Interviewer: The target is a bacterial SMI1 / KNR4 family protein: MATFYQTESKLNLIQIEEIEKYVDLTFPTEYKEHLLKYNGGQCTPNVFKFNENGNWTESCIDWFLAIYDGEYDNLRNYIQVYKLGEKRLPIHILPIAHDPGGNLICISCHKDNEGHIYFWDHENEVDYKKSNDTNYSNLYLVSKSFSEFIAGLKEDFG

The starting design is a 63-residue minibinder: MSPQERAFYKAVEDNGPMDDEAYAVLKPELAKMLNRRYPGDPEIVAAHLDDLDRAFEEYKAAQ

The predicted pose of the binder on its target:
Amino acid sequence: MATFYQTESKLNLIQIEEIEKYVDLTFPTEYKEHLLKYNGGQCTPNVFKFNENGNWTESCIDWFLAIYDGEYDNLRNYIQVYKLGEKRLPIHILPIAHDPGGNLICISCHKDNEGHIYFWDHENEVDYKKSNDTNYSNLYLVSKSFSEFIAGLKEDFG
Amino acid sequence: MSPQERAFYKAVEDNGPMDDEAYAVLKPELAKMLNRRYPGDPEIVAAHLDDLDRAFEEYKAAQ
């Protein structure tokens, strides 16, 4: 249903595996299958919703992160900034896209909630150098799988 | 780099040089998306849009 565009060069599995080694995570299969078809880019429809502390809230995908040599929306750079350089995300949570406010769309690589899609709220960050990796106070469940996330995108939630 | 400064320069990279006419299209689109994320919180939206305006002014000054 979603149309993807402004994607970067097609990937092979070796390129994805190199990023998996870099971040020390195994990516959910549905996300790897997506990356093999659409490396980064944008999509339409792109609006999703989530429950934020009892309130239904909306955001939209601005850009998916790409595996490439460019400066912007670069997956390797986001891993460096949000996970390896600073501990701004739980260990098993991988950033995969961002919204216009600087918030992240993330996917769980943890076996217990593998493929779950979370919205990460930039306005209420947790410092994981000091906090437990189970602290999800600024993460909100969007969908329980990547395919469910993509299938649920709308132009508007009237 | 702020999220809106990033968004501004990404638009320049993708669509070429930004003039007043192009900015008049960009800003309302980002405002719509920001208001969707932060409904009922105009101070947050305004702060993001101020960041975008600042990026454009700095860009123009550097031309």
């Amino acid at each position: 249903m979603a149309t993807f565009y402004q994607t970067e060069s097609k990937l092979n599995l070796i390129q994805i595996e190199e990023i998996e080694k870099y971040v020390d995570l195994t990516f959910p299969t549905e996300y790897k299958e997506h990356l093999l078809k659409y490396n980064g880019g944008q999509c339409t429809p792109n609006v999703f919703k989530f429950n934020e502390n009892g309130n239904w809230t909306e955001s939209c995908i601005d850009w998916f992160l790409a595996i490439y040599d460019g400066e912007y929306d670069n997956l390797r750079n986001y891993i460096q900034v949000y996970k390896l350089g600073e501990k701004r995300l739980p260990i098993h949570i991988l950033p995969i896209a961002h919204d216009p406010g600087g918030n992240l769309i993330c996917i769980s690589c943890h076996k217990d909630n593998e493929g779950h899609i979370y919205f990460w709220d930039h306005e209420n960050e947790v410092d994981y150098k000091k906090s437990n990796d189970t602290n999800y106070s600024n993460l909100y469940l969007v969908s329980k799988s990547f395919s469910e996330f993509i299938a649920g995108l709308k132009e508007d939630f009237g | 780099m702020s999220p809106q400064e990033r968004a501004f320069y990404k638009a320049v990279e993708d669509n070429g040089p930004m003039d007043d006419e192009a900015y008049a299209v960009l800003k309302p689109e980002l405002a719509k998306m920001l208001n969707r994320r932060y409904p009922g919180d105009p101070e947050i939206v305004a702060a993001h849009l101020d960041d975008l305006d600042r990026a454009f002014e700095e860009y123009k000054a550097a031309q």

Where do they meet?

Designer: Binder helix 1 lies against the target's W63, Y72 and Y78 and reaches the turn at P100, G101 and G102. Helix 2 covers P100 and strand residues including V47, C60 and F119, while helix 3 touches G101. Every structure and binding outcome here is a computer prediction, with nothing measured.

Interviewer: What does Y to H at binder position 38 do?

Designer: Predicted affinity is lower. Y38, in the loop after helix 2, hydrogen bonds to target N103. The shorter histidine may not reach, though this variant cannot be placed reliably on the target.

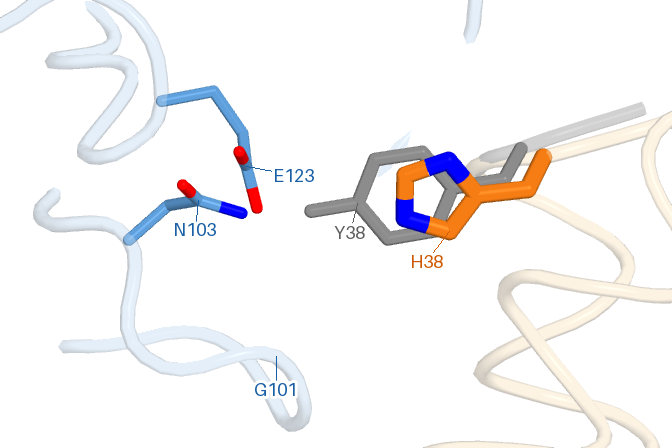
Y to H at position 38 near target G101, N103 and E123, with the old side chain gray, the new one orange and target residues blue. Here and below, any dashes link polar atoms that lie close in one sampled model; a bond that most other predictions lack is treated as absent in the text.

Interviewer: And R to K at position 6, D to L at 14 and R to N at 36?

Designer: A large predicted loss. Originally, binder R6 hydrogen bonds to target Y78, D14 grazes target Q6 and W63, and R36 forms salt bridges with target E58 and D156. The new arrangement is uncertain, and no single substitution can be blamed.

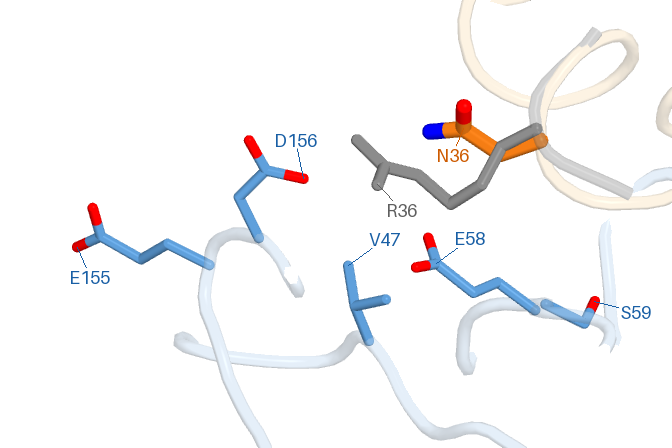
R to N at position 36, overlaid on the earlier pose, with target V47, E58, S59, E155 and D156.

Interviewer: What about K to H at position 10?

Designer: It is predicted to bind worse. K10, on helix 1, rests against target W63 and Y72. Histidine gives no dependable pose; perhaps it cannot mimic lysine's long, flexible chain lying along aromatic rings.

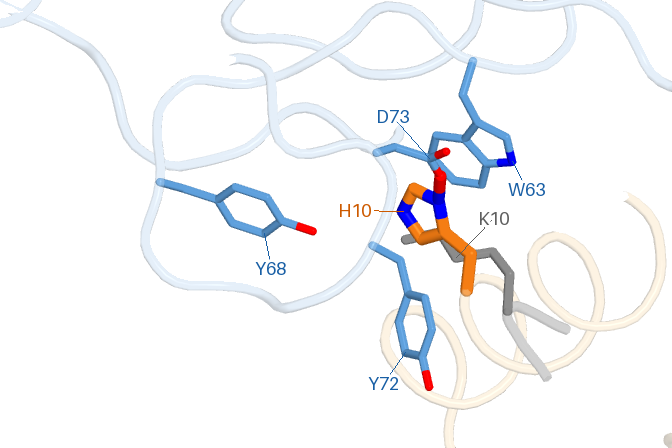
K to H at position 10, with target W63, Y68, Y72 and D73.

Interviewer: Take R to N at position 6, L to D at 34 and H to S at 48.

Designer: Predicted affinity is much lower, and the placement is unclear. Besides changing R6, this replaces L34, which touches target P100, and H48, which touches target G101. A carboxylate probably suits proline's nonpolar ring poorly, but its effect is not isolated.

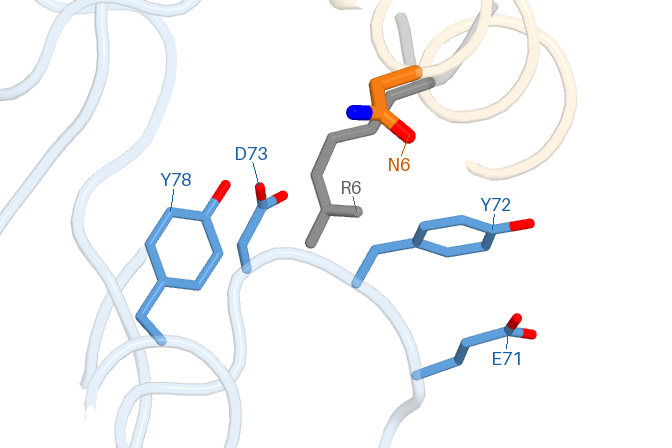
R to N at position 6, overlaid on the earlier pose, with target E71, Y72, D73 and Y78.

Interviewer: How about R to Y at position 36, Y to T at 38 and H to Y at 48?

Designer: That variant is a poorer predicted binder. It gives up the arginine paired with target E58 and D156 and the tyrosine bonded to target N103, and enlarges the ring beside target G101. Without a trustworthy structure, the cause stays open.

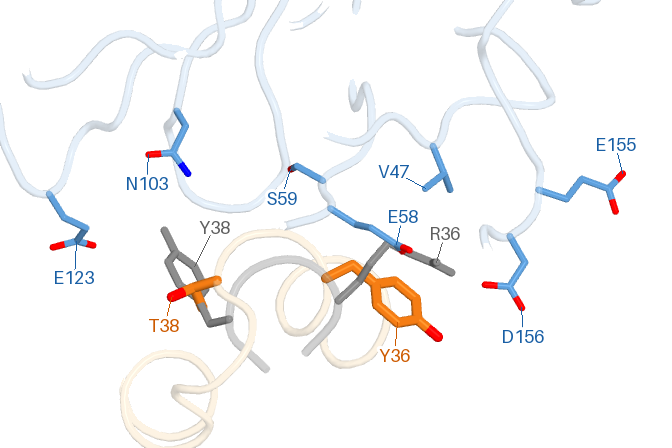
R to Y at position 36 and Y to T at 38, overlaid on the earlier pose, with target residues including V47, E58, N103 and D156.

Interviewer: And R to I at position 36?

Designer: A large predicted gain, making this the running best. This helix 2 position loses its salt bridges, and isoleucine sits against target V47, S59 and D156. A compact, branched hydrophobe plausibly fits that strand surface better. Elsewhere, binder E13 gains hydrogen bonds to target Y68 and the E71 backbone, while binder D14 approaches the like-charged target E8. Binder R37 and Y38 lose their links to target E52 and N103, respectively.

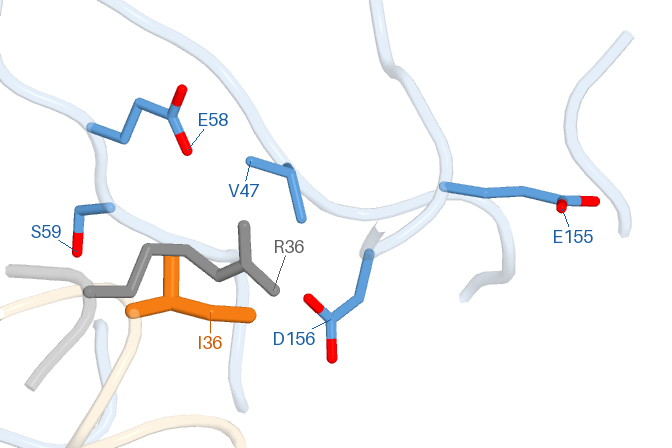
R to I at position 36, with target V47, E58, S59, E155 and D156.

Interviewer: With I36 in place, what does K to I at position 10 do?

Designer: It is predicted to be strongly deleterious. In the running best, K10 lies on target W63 and Y72, pairs with E8 and hydrogen bonds to Y68. Isoleucine yields no reliable pose. Together with the histidine variant, this suggests that reach and positive charge matter here.

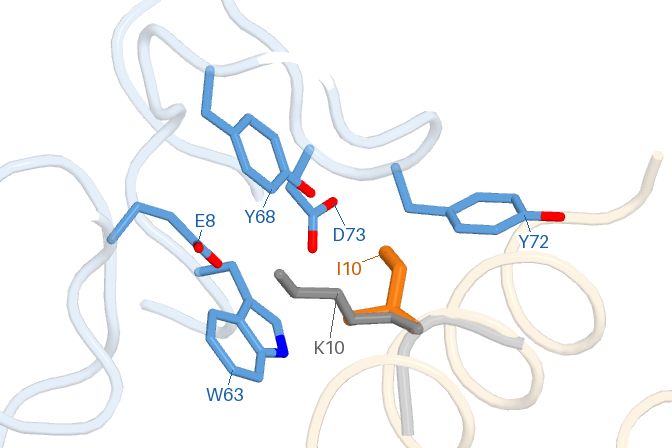
K to I at position 10, overlaid on the earlier pose, with target E8, W63, Y68, Y72 and D73.

Interviewer: What about R to V at position 6, E to R at 13 and L to Y at 34?

Designer: Predicted affinity is far lower. V6 meets target Y72 and Y34 stays on target P100, but R13 lacks glutamate's hydrogen bonds. Binder Q4, Y9 and K10 also lose contacts with target P100, Y72 and E8, respectively. New salt bridges to target D73 and E52 apparently do not compensate, and the substitutions' effects cannot be separated.

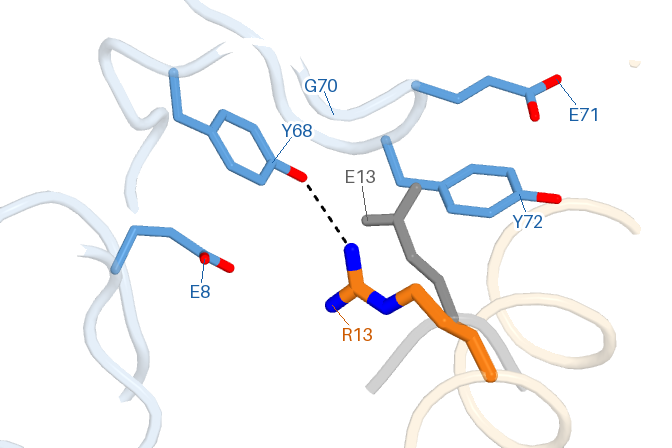
E to R at position 13, with target E8, Y68, G70, E71 and Y72.

Interviewer: And P to R at position 3, N to T at 15 and R to S at 37?

Designer: That is a much poorer predicted binder, with no settled placement. Beforehand, P3 lies on target G101 and G102, N15 only brushes target Q6, and R37 contacts target S59 and F119 while pairing with D99. Serine cannot keep that salt bridge, which may be part of the cost.

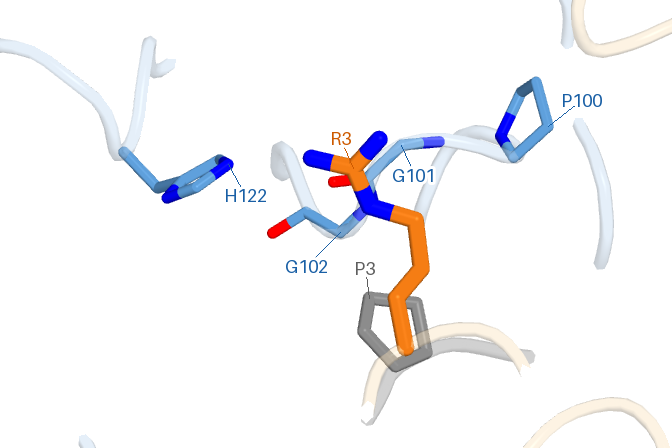
P to R at position 3, overlaid on the earlier pose, with target P100, G101, G102 and H122.

Interviewer: How does Y to L at position 38 fare?

Designer: It is predicted to bind far worse. Y38 touches target G101 in the running best, whereas L38 meets target E71 and Y72 in a different pose. Since histidine also fares poorly, tyrosine's long ring and hydroxyl may help position the binder.

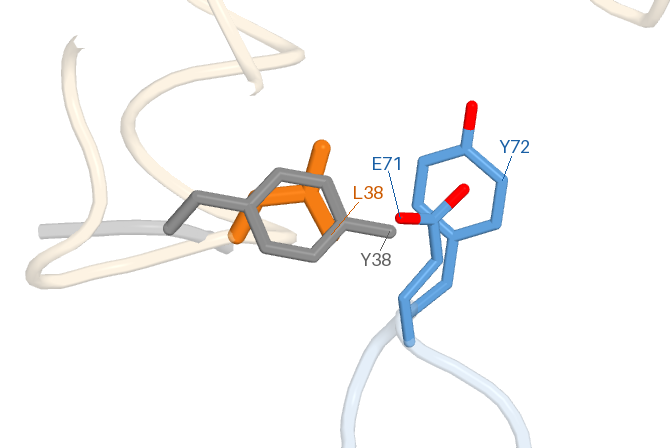
Y to L at position 38, with the old binder overlaid on the new pose beside target E71 and Y72.

Interviewer: M to R at position 33?

Designer: A large predicted loss. M33, on helix 2, nestles among target C60, D62 and P100. The arginine variant cannot be placed with confidence; its bulky, charged tip may be hard to bury, even near an aspartate.

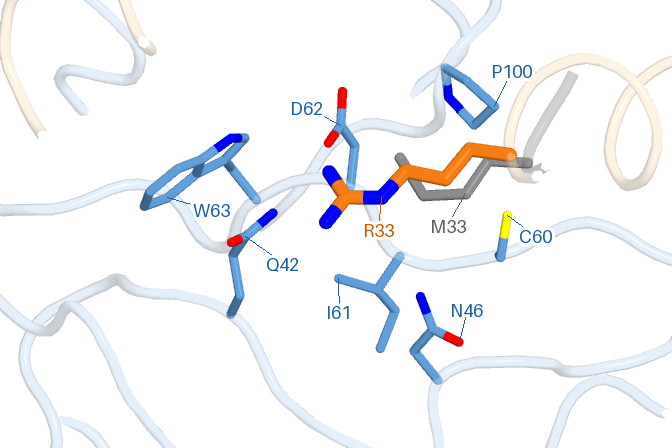
M to R at position 33, overlaid on the earlier pose, with target residues including C60, D62, W63 and P100.

Interviewer: And M to N at position 33?

Designer: Predicted affinity is again much lower, and the pose is unresolved. With both a short polar and a long charged replacement disfavored, I infer that this spot prefers methionine's flexible, nonpolar chain.

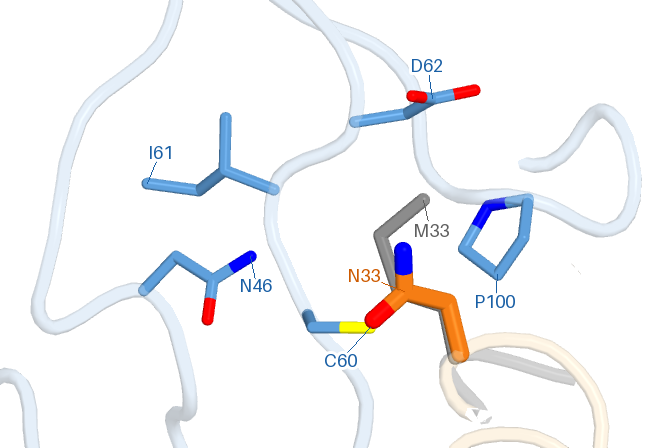
M to N at position 33, overlaid on the earlier pose, with target N46, C60, I61, D62 and P100.

Interviewer: What of Q to L at position 4, R to E at 6 and E to D at 21?

Designer: Together they are predicted to be strongly deleterious. Leucine cannot keep Q4's hydrogen bond to the target P100 backbone. R6 now only skims target Y72 and Y78, and E21 has no consistent partner. No reliable pose emerges, and these contacts do not explain so large a loss.

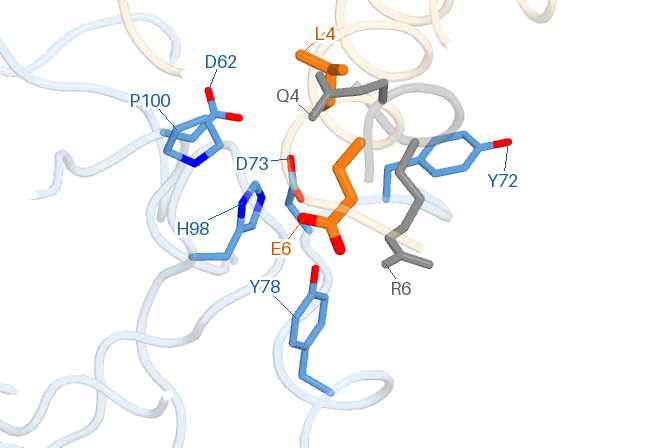
Q to L at position 4 and R to E at 6, overlaid on the earlier pose, with target residues including Y72, D73, Y78 and P100.

Interviewer: What does I to K at position 44 do?

Designer: Predicted affinity is higher, so K44 joins I36 in the running best. I44, on helix 3, has no lasting target contact, while lysine forms a salt bridge with target E123. That pairing seems to outweigh binder Y38 losing its contact with target G101.

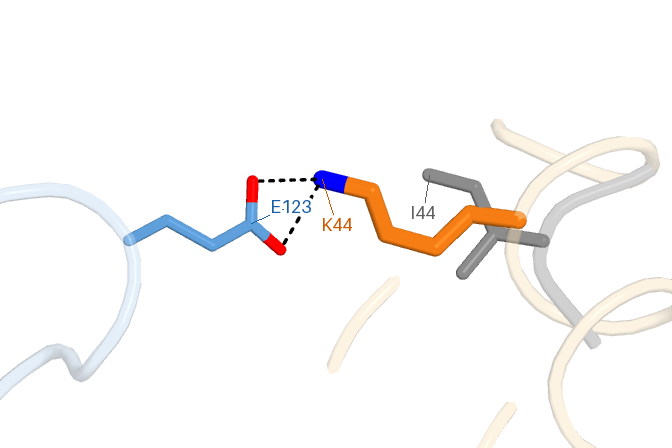
I to K at position 44, with target E123.

Interviewer: And P to R at position 3 by itself?

Designer: It is predicted to bind worse. Arginine pairs with target D73, hydrogen bonds to Y78 and H98, and touches G102, so the new contacts alone do not explain the loss. Proline may fit more closely against target G101 and G102, or help start helix 1.

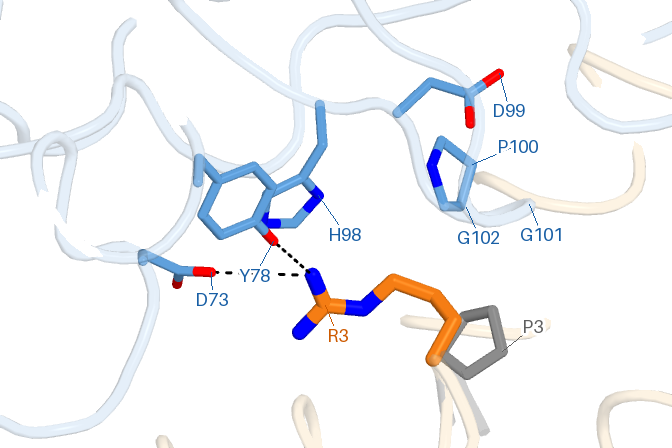
P to R at position 3, with target residues including D73, Y78, H98, G101 and G102.

Interviewer: How about Q to A at position 4, E to D at 13 and P to A at 28?

Designer: A predicted gain, and all three carry forward. A4 gives up the bond to target P100. D13 stays on target Y72 but loses the Y68 hydrogen bond and sits near the like-charged E71. Position 28 has no steady contact either way, yet binder L30 now meets target P100 and I36 meets target C60. Removing a proline may let helix 2 settle better, though no variant isolates that.

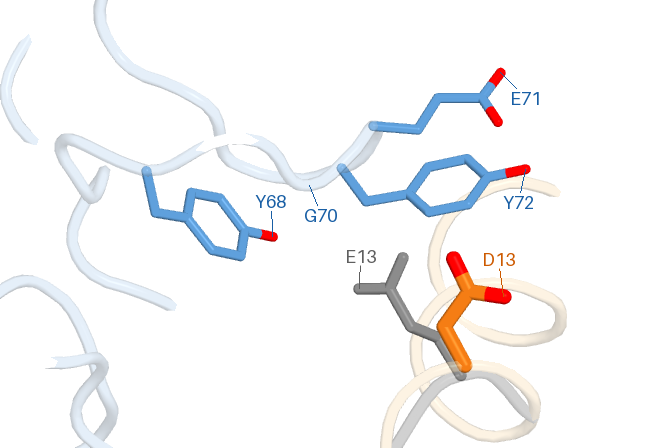
E to D at position 13, with target Y68, G70, E71 and Y72.

Interviewer: And R to P at position 6, K to T at 10 and L to G at 34?

Designer: Predicted affinity is far lower, with no dependable pose. R6 makes little contact, but K10 engages target E8, W63, Y72 and D73, and L34 covers target P100. Proline and glycine also tend to destabilize helices, so several causes are possible.

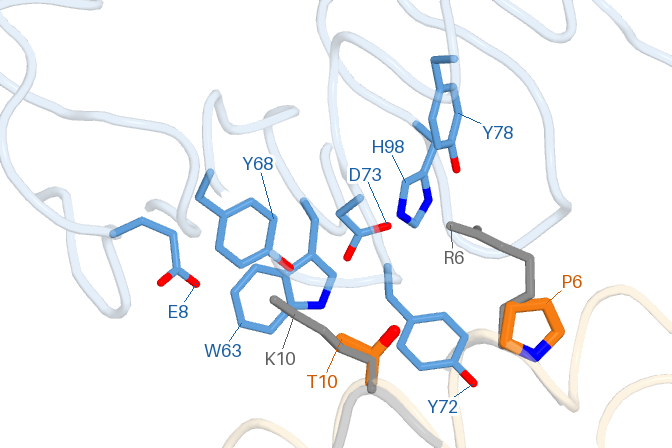
K to T at position 10 and R to P at 6, overlaid on the earlier pose, with target residues including E8, W63, Y72 and Y78.

Interviewer: Which design is best overall?

Designer: The one carrying A4, D13, A28, I36 and K44, which is predicted to bind far better than the start: MSPAERAFYKAVDDNGPMDDEAYAVLKAELAKMLNIRYPGDPEKVAAHLDDLDRAFEEYKAAQ

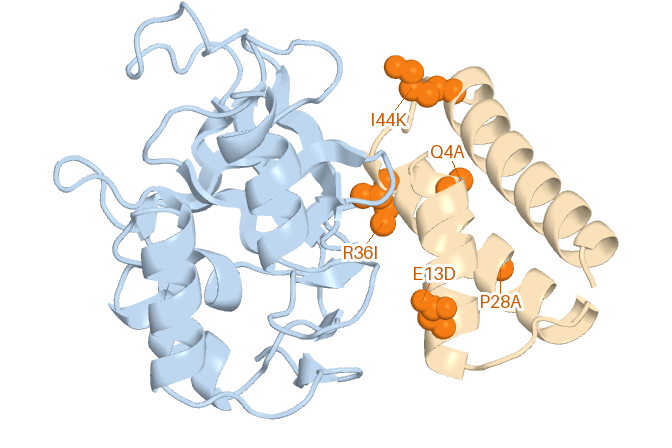
The whole final complex, with the target pale blue, the binder pale orange and side chains that differ from the start as orange spheres.

Interviewer: What does this target want from a binder?

Designer: The predictions favor a nonpolar face on helix 2, with L30, M33 and L34 around target P100 and I36 against target V47 and C60. Around it, they favor long, positive side chains meeting target acids: K10 with E8, K44 with E123, and R37 with E52, D99 and D121. They also favor P3 against the target's glycine turn and Y38 beside target N103. Single substitutions support positions 3, 10, 33, 36, 38 and 44; the others rest on contacts or combined changes.

They disfavor polar or charged replacements for M33, shorter side chains at 10 or 38, and arginine at 3 or 36. Arginine forms salt bridges at both of those positions, yet a compact nonpolar residue is predicted to bind better.